Side-chain swaps in an antibody Fv against proteasome assembly chaperone 3

The target, proteasome assembly chaperone 3 from Debaryomycetaceae (possibly a single domain): MTHLIEEININGIDYTIVITFNSKAHSKAPMSIYINQQGNQEMGDYIYTISSYSTYLNNSTNNDQIKSLNQLLVKKFNVPIFLNISGDIGTTSNVELFRSIVDLVEHSKSN

The starting Fv: VH: QVQLQESGPGLVEPSGTLSLTCAVSGGSKEYFRGWTWVRQTPGTGLEWIGEISYSGFTYYNPSLKSRVTISVDKSKNQFSLKLSSVIAADTAAYYCARSKSLSSSLAYWGQGTLVTVSS VL: DIQMTQSPSSLSASVGDRVSITCRASQNIYRNLNWYQQKPGKAPKLLINAASKLQSGVPSRVSGSGSGTDFTLTISSLQSEDFATYYCQQGFSYTWTFGQGTKVEIK

The predicted pose of the binder on its target:
């Protein structure tokens, strides 16, 4: 299992991103992604997605941004994904978050 | 420290292809957003040309998109710009640049290279 | 496409003066605003990212403020080495844009 812990800046706000995944080729093990605004102690939104089906483990923002993002991520990585976002990401687009996550995973495989 | 250096022909004929390479040295394992080209003229100031991300996502200035290709060779730590069908208005100083984080700010810049479009 | 408009286009000031340069975005860019300094014959230098986050090695007399559409770069006590052109740049969209620049001339 590979564990990434990185700091990212989104819209001038610092977050910690933790990504756990199996880098073995053809692995179907679930991926876990945690994005936390530094200093935030709330659970935030937490979702599990497999194929096209999603189940909220917590939904504190009462909107579907995290569901849409996790559907893109599952399509990209082709494994079930736990996604947790804790903090105010404002109107940061799902495309920006998607690109950042994909780039981090790809960057880690090149190291 | 990360250092960038542009290279390529300083003179290009009209309707030809402008081709530049940026060599990146000072090797770092830091994560960053991507590799960027910017150009500058006294009349237009700084103009963003485009970016290629680490995973290969490309983003181009809409006014140049039909003529621009940015690519990266990670094994050589080099990235490139091609601008086809050049005209006199493409005469500019060309800079390569890079972020030092996943932000959209450009922390590292090359010294710039002047490319003149003239016969 | 997000337009960035700087004001003024140029200014002249004396050493010790407080100067301010404004940058206005055509739409809400939150805090995704960067400031660069460029001296003649040199590449731009990043001063501030995320509207107000000062880069390492930049003197504390330089500061940035604002969010949304209106942003300000302030030099609290102008020094001779601050003679340069200053650019703002939005990094909110996938098609970045720069302001047209503000030339600061020291009398």

The site centers on a target helix spanning E96 to S110, with a neighboring strand carrying E6 and I8 and a loop at N11. Each chain is numbered sequentially, without an antibody numbering scheme. All structures and outcomes here are computed, not measured. Each variant is compared with the reference, the best design so far.

1. The first variant is VH S53→R/L102→R. S53 hydrogen-bonds to target D103, and L102 rests against target I8 and L104. The affinity prediction goes down, and the reference stays. The complex cannot be placed reliably. Arginine may crowd the serine's spot or bring charge into the leucine's nonpolar patch, but the pair does not tell us which.

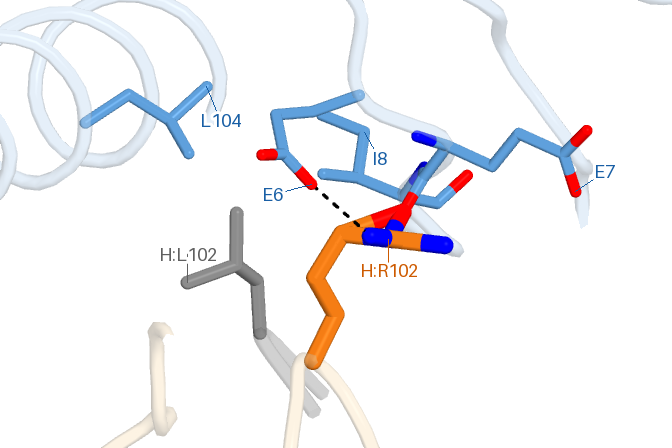
VH L102→R beside target E6, E7, I8 and L104, with the old side chain gray, the new one orange and target residues blue. In every panel, a dashed line is a polar contact in that particular model; some don't hold up in repeat predictions, and the text doesn't count them.

2. VH S55→L replaces a CDR-H2 serine that hydrogen-bonds to target D103 through both backbone and side chain. Should it be adopted, the target is expected to be held more weakly, so S55 stays. No dependable pose emerges. Leucine is bulkier and has no hydroxyl, making it a likely poor partner for the carboxylate.

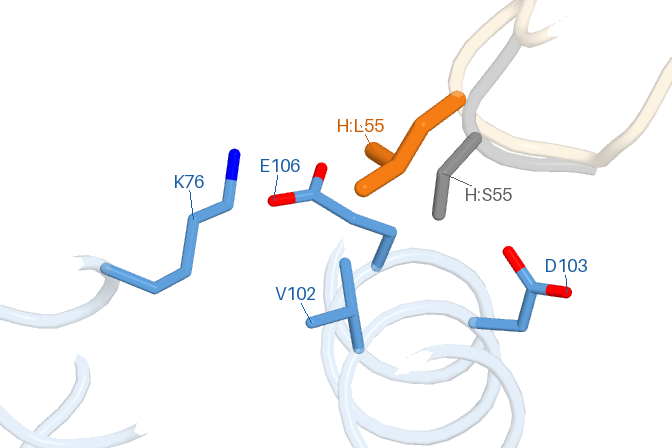
VH S55→L, overlaid on the reference pose, with target K76, V102, D103 and E106.

3. VH K29→R alters a CDR-H1 lysine that only grazes target N111. Against the reference, this variant ties on predicted affinity and is not kept. Arginine grazes N111 too, as we might expect when one long, positive side chain replaces another at the rim.

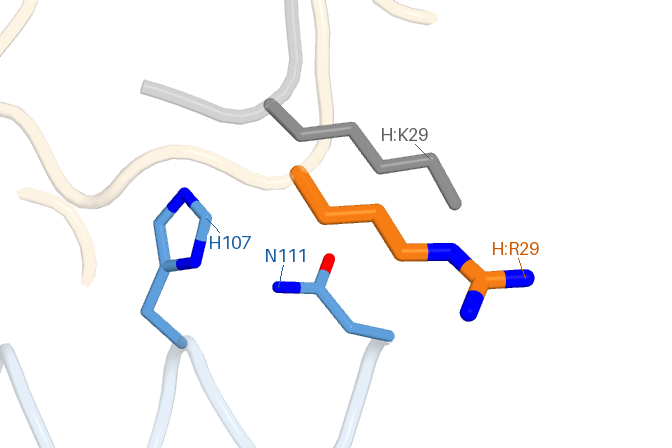
VH K29→R near target H107 and N111.

4. VH L106→F enlarges a CDR-H3 residue with no consistent target contact. If we introduce it, we see tighter predicted binding, and it becomes the reference. The phenylalanine makes no consistent contact either. However, VH R33 gains a hydrogen bond to the target N9 backbone and VH S55 nestles against target D103, while VL Y94 stops leaning on target E96. The effect is probably indirect, perhaps through how the loop sits.

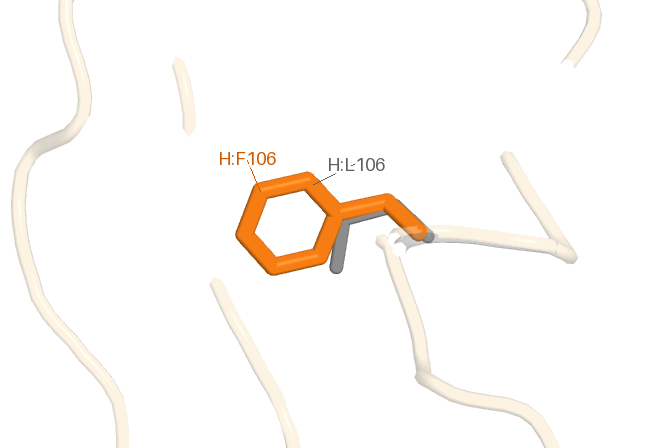
VH L106→F, with the earlier binder overlaid on the variant's pose and no target residue near enough to draw.

5. VH Y54→R replaces a CDR-H2 tyrosine that lies against target E106 and H107 and hydrogen-bonds to S110. Introduced into the reference, it produces a large loss in predicted binding and is dropped. The pose becomes uncertain. Although arginine could in principle pair with E106, the ring and hydroxyl seem to matter more.

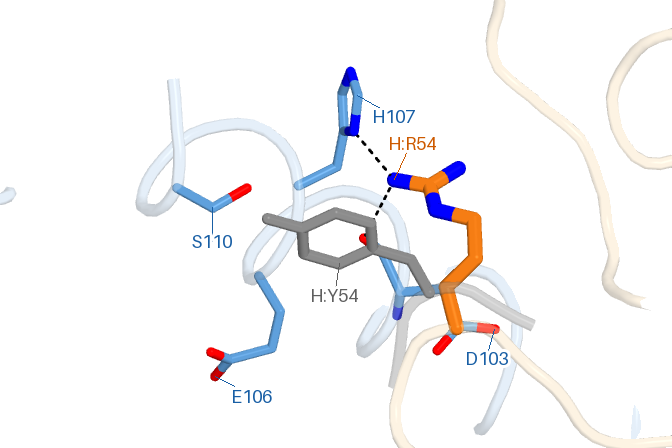
VH Y54→R with target D103, E106, H107 and S110.

6. VL N32→L changes a CDR-L1 asparagine that, in the current reference, hydrogen-bonds to target N9. With this swap, the Fv is predicted to bind more loosely, so N32 stays. Leucine touches N9 but cannot hydrogen-bond to it, and VH R33 loses its bond to the N9 backbone. A new contact between VL Y30 and target G12 apparently does not repay these polar losses.

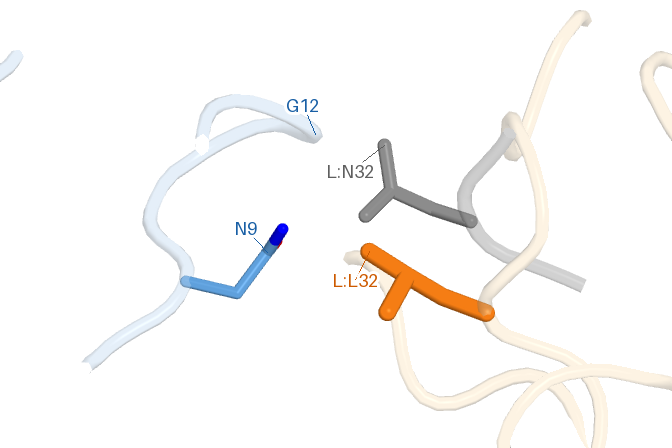
VL N32→L with target N9 and G12.

7. VH F32→Q/Y54→M replaces two rings that touch target H107, with Y54 also reaching E106 and S110. The affinity prediction falls steeply, and neither swap is kept. No reliable binding mode is found. Flexible chains probably cover the histidine poorly, though the cost of F32→Q alone is unknown.

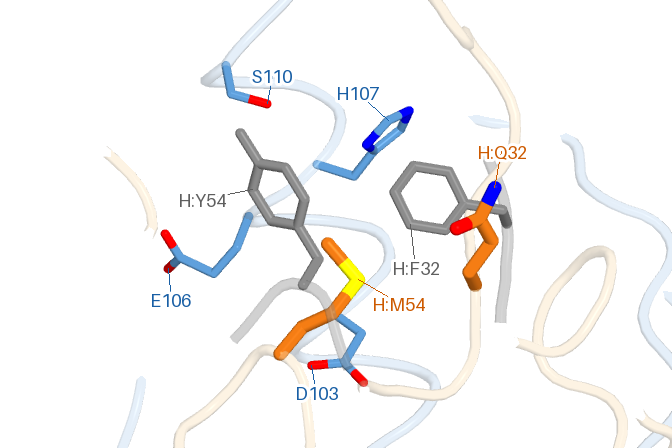
VH F32→Q/Y54→M with target D103, E106, H107 and S110.

8. VL F92→L shrinks a CDR-L3 residue lying against target N11 and G12. Should it be adopted, the target is predicted to be held more tightly, and it joins the reference. Leucine keeps the N11 contact and gives up G12. A smaller side chain may fit this loop more easily, but the contacts alone do not explain the gain.

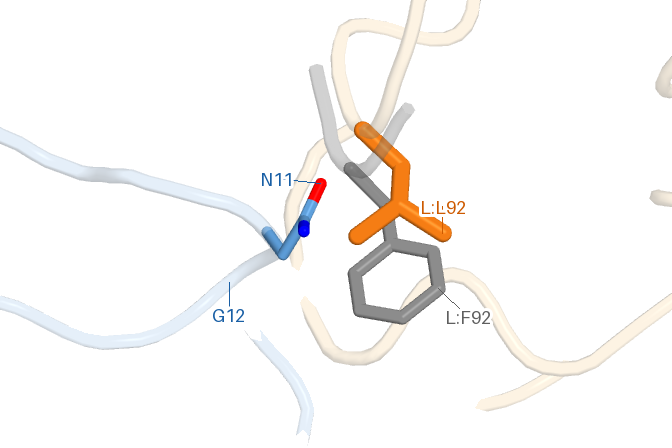
VL F92→L with target N11 and G12.

9. VH K29→T shortens the lysine that brushes target N111. Against the reference, the variant loses heavily on predicted affinity and is set aside. Threonine skims target H107 and N111, and VH F57 loses contact with target D103, which hardly accounts for so large a drop. Since arginine is tolerated, length or positive charge may matter here.

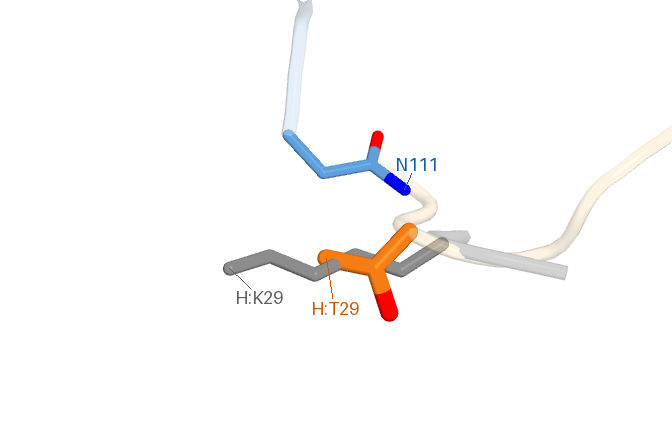
VH K29→T near target N111.

10. VH Y31→F/L102→F changes two residues: Y31 touches target E6, L104, H107 and S108, and L102 touches target I8 and L104. If we introduce both, predicted binding holds steady, and the reference is unchanged. F31 loses only the L104 contact, F102 keeps both partners, and VH Y54 settles against target S110. Both sites seem to accept phenylalanine, though opposing effects could cancel.

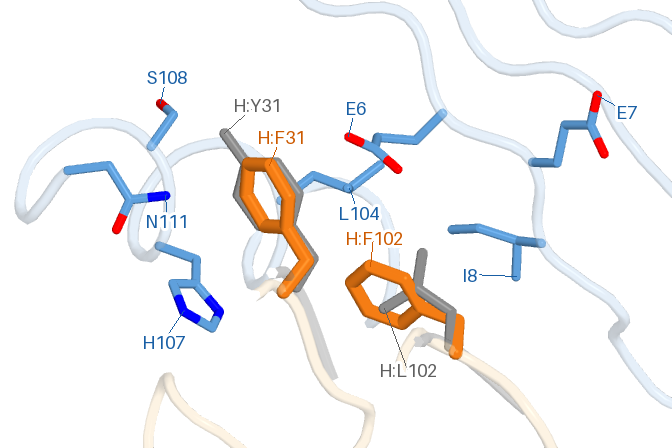
VH Y31→F/L102→F with target E6, E7, I8, L104, H107, S108 and N111.

11. VH Y54→K puts lysine in place of the tyrosine spanning target E106, H107 and S110. Introduced into the reference, it produces a large predicted loss in binding and is discarded. The complex has no trustworthy pose. As with arginine, positive charge appears to be no substitute for the ring.

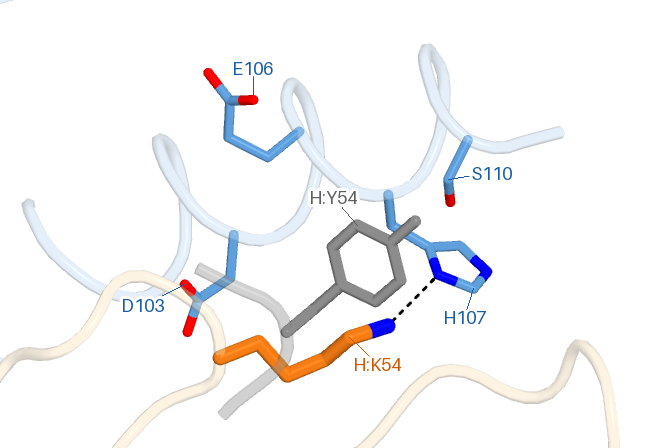
VH Y54→K with target D103, E106, H107 and S110.

12. VH Y54→N offers the same three target residues a short, neutral amide. With this swap, the Fv is modelled to bind far more loosely, so Y54 stays. Placement is again unreliable. Unwanted charge therefore cannot be the whole story, and the likelier common cause is loss of tyrosine's flat surface and reach.

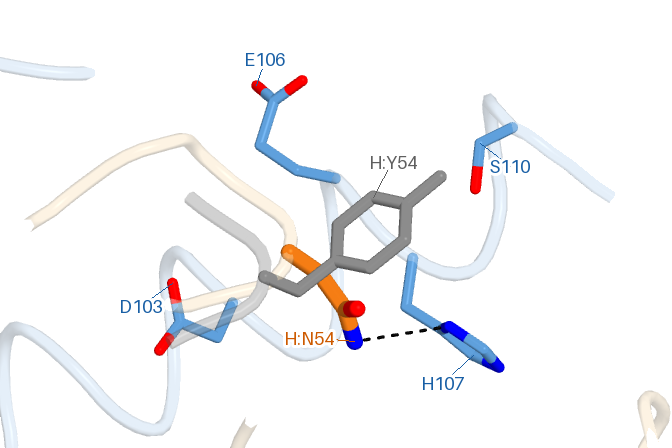
VH Y54→N with target D103, E106, H107 and S110.

13. VH R33→S/Y54→R combines two swaps. R33 now only brushes target N9, while Y54 still meets target E106, H107 and S110. The affinity prediction drops sharply, and the pair is rejected. No firm pose results. Y54→R alone does similar damage in variant 5, so we learn little about R33.

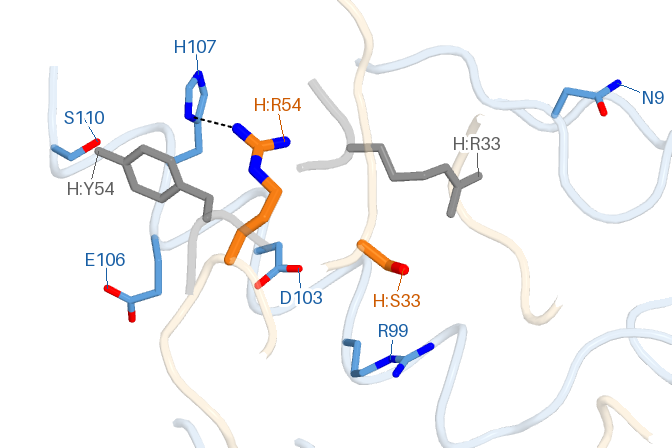
VH R33→S/Y54→R with target N9, R99, D103, E106, H107 and S110.

14. VH S104→T/VL Y30→R edits both chains. S104, in CDR-H3, has no consistent target contact, and Y30, in CDR-L1, lies against target G12. Should both be adopted, the target is expected to be held much more tightly, and this becomes the reference. T104 reaches target N9, while R30 only skims target G12 and I13. VL N32 now touches G12 and hydrogen-bonds to its backbone, and VL L92 trades its N11 contact for a backbone-to-backbone bond with G12. Threonine's methyl may fill a gap, and removing the ring may let the loop approach, but neither swap is tested alone.

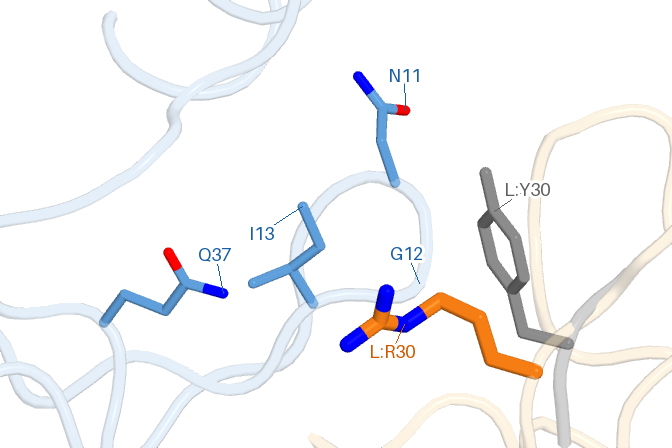
VL Y30→R with target N11, G12, I13 and Q37.

15. VH Y31→F/VL L92→F removes a hydroxyl from the residue touching target E6, L104, H107 and S108, and restores a ring where the backbone bonds to target G12. Against the reference, it loses on predicted affinity and is not kept. F31 retains L104 and H107 but exchanges E6 and S108 for D103. VH F32 leaves target H107, while the VH E30 backbone gains a bond to it. F92 keeps its backbone bond and also rests against G12. Variant 8 suggests that leucine suits position 92 better, but either swap could contribute.

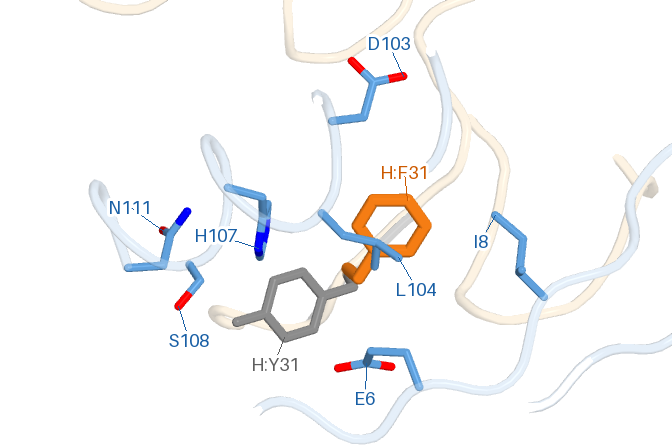
VH Y31→F with target E6, I8, D103, L104, H107, S108 and N111.

16. VH Y31→R replaces the ring that bridges target E6, L104, H107 and S108. If we introduce it, we see much looser predicted binding, so Y31 stays. Arginine forms a salt bridge with E6 but loses the other three partners, while VH Y54 gains contact with target S110 and VL L92 with target G12. One ion pair seemingly cannot replace broad packing against the helix.

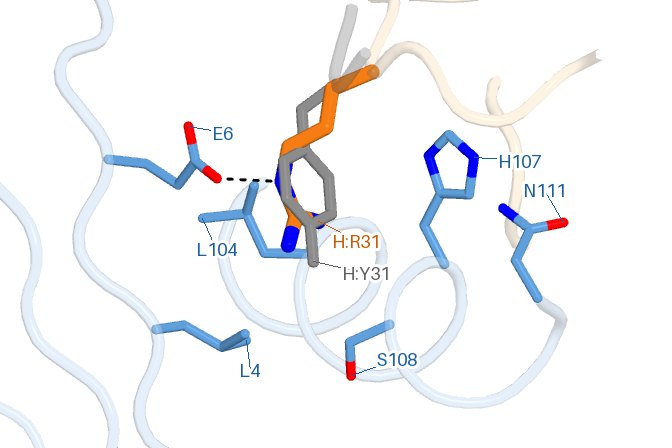
VH Y31→R with target L4, E6, L104, H107, S108 and N111.

The best design is variant 14, carrying VH S104→T/L106→F and VL Y30→R/F92→L. Its interface is modelled with confidence, and its predicted binding is far stronger than at the start.

Its sequence: VH: QVQLQESGPGLVEPSGTLSLTCAVSGGSKEYFRGWTWVRQTPGTGLEWIGEISYSGFTYYNPSLKSRVTISVDKSKNQFSLKLSSVIAADTAAYYCARSKSLSTSFAYWGQGTLVTVSS VL: DIQMTQSPSSLSASVGDRVSITCRASQNIRRNLNWYQQKPGKAPKLLINAASKLQSGVPSRVSGSGSGTDFTLTISSLQSEDFATYYCQQGLSYTWTFGQGTKVEIK

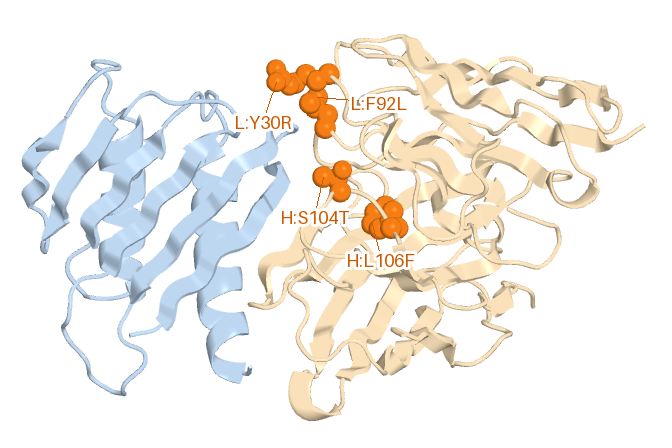
The final complex, with the target pale blue, the Fv pale orange and side chains that differ from the start as orange spheres.

On the target helix, the predictions favor aromatic rings around H107, supplied by VH Y31, F32 and especially Y54. They also favor small hydrogen-bonding residues facing target D103, as VH S53 and S55 are. VH F57 and Y59 cover the helix from V102 back to E96, though neither is varied.

Along the target strand and loop, the predictions favor a nonpolar side chain at VH 102 beside I8, asparagine at VL 32 bonding to N9 and G12, and leucine at VL 92. VH T104 and VL R30 are supported as a pair, and VH F106 appears to help indirectly.

The predictions argue against trading VH Y31 or Y54 for positive residues to reach nearby glutamates, or putting leucine in place of the hydrogen bonds at VH 55 or VL 32. They also favor keeping VH 29 long and positive, however slight its contact looks.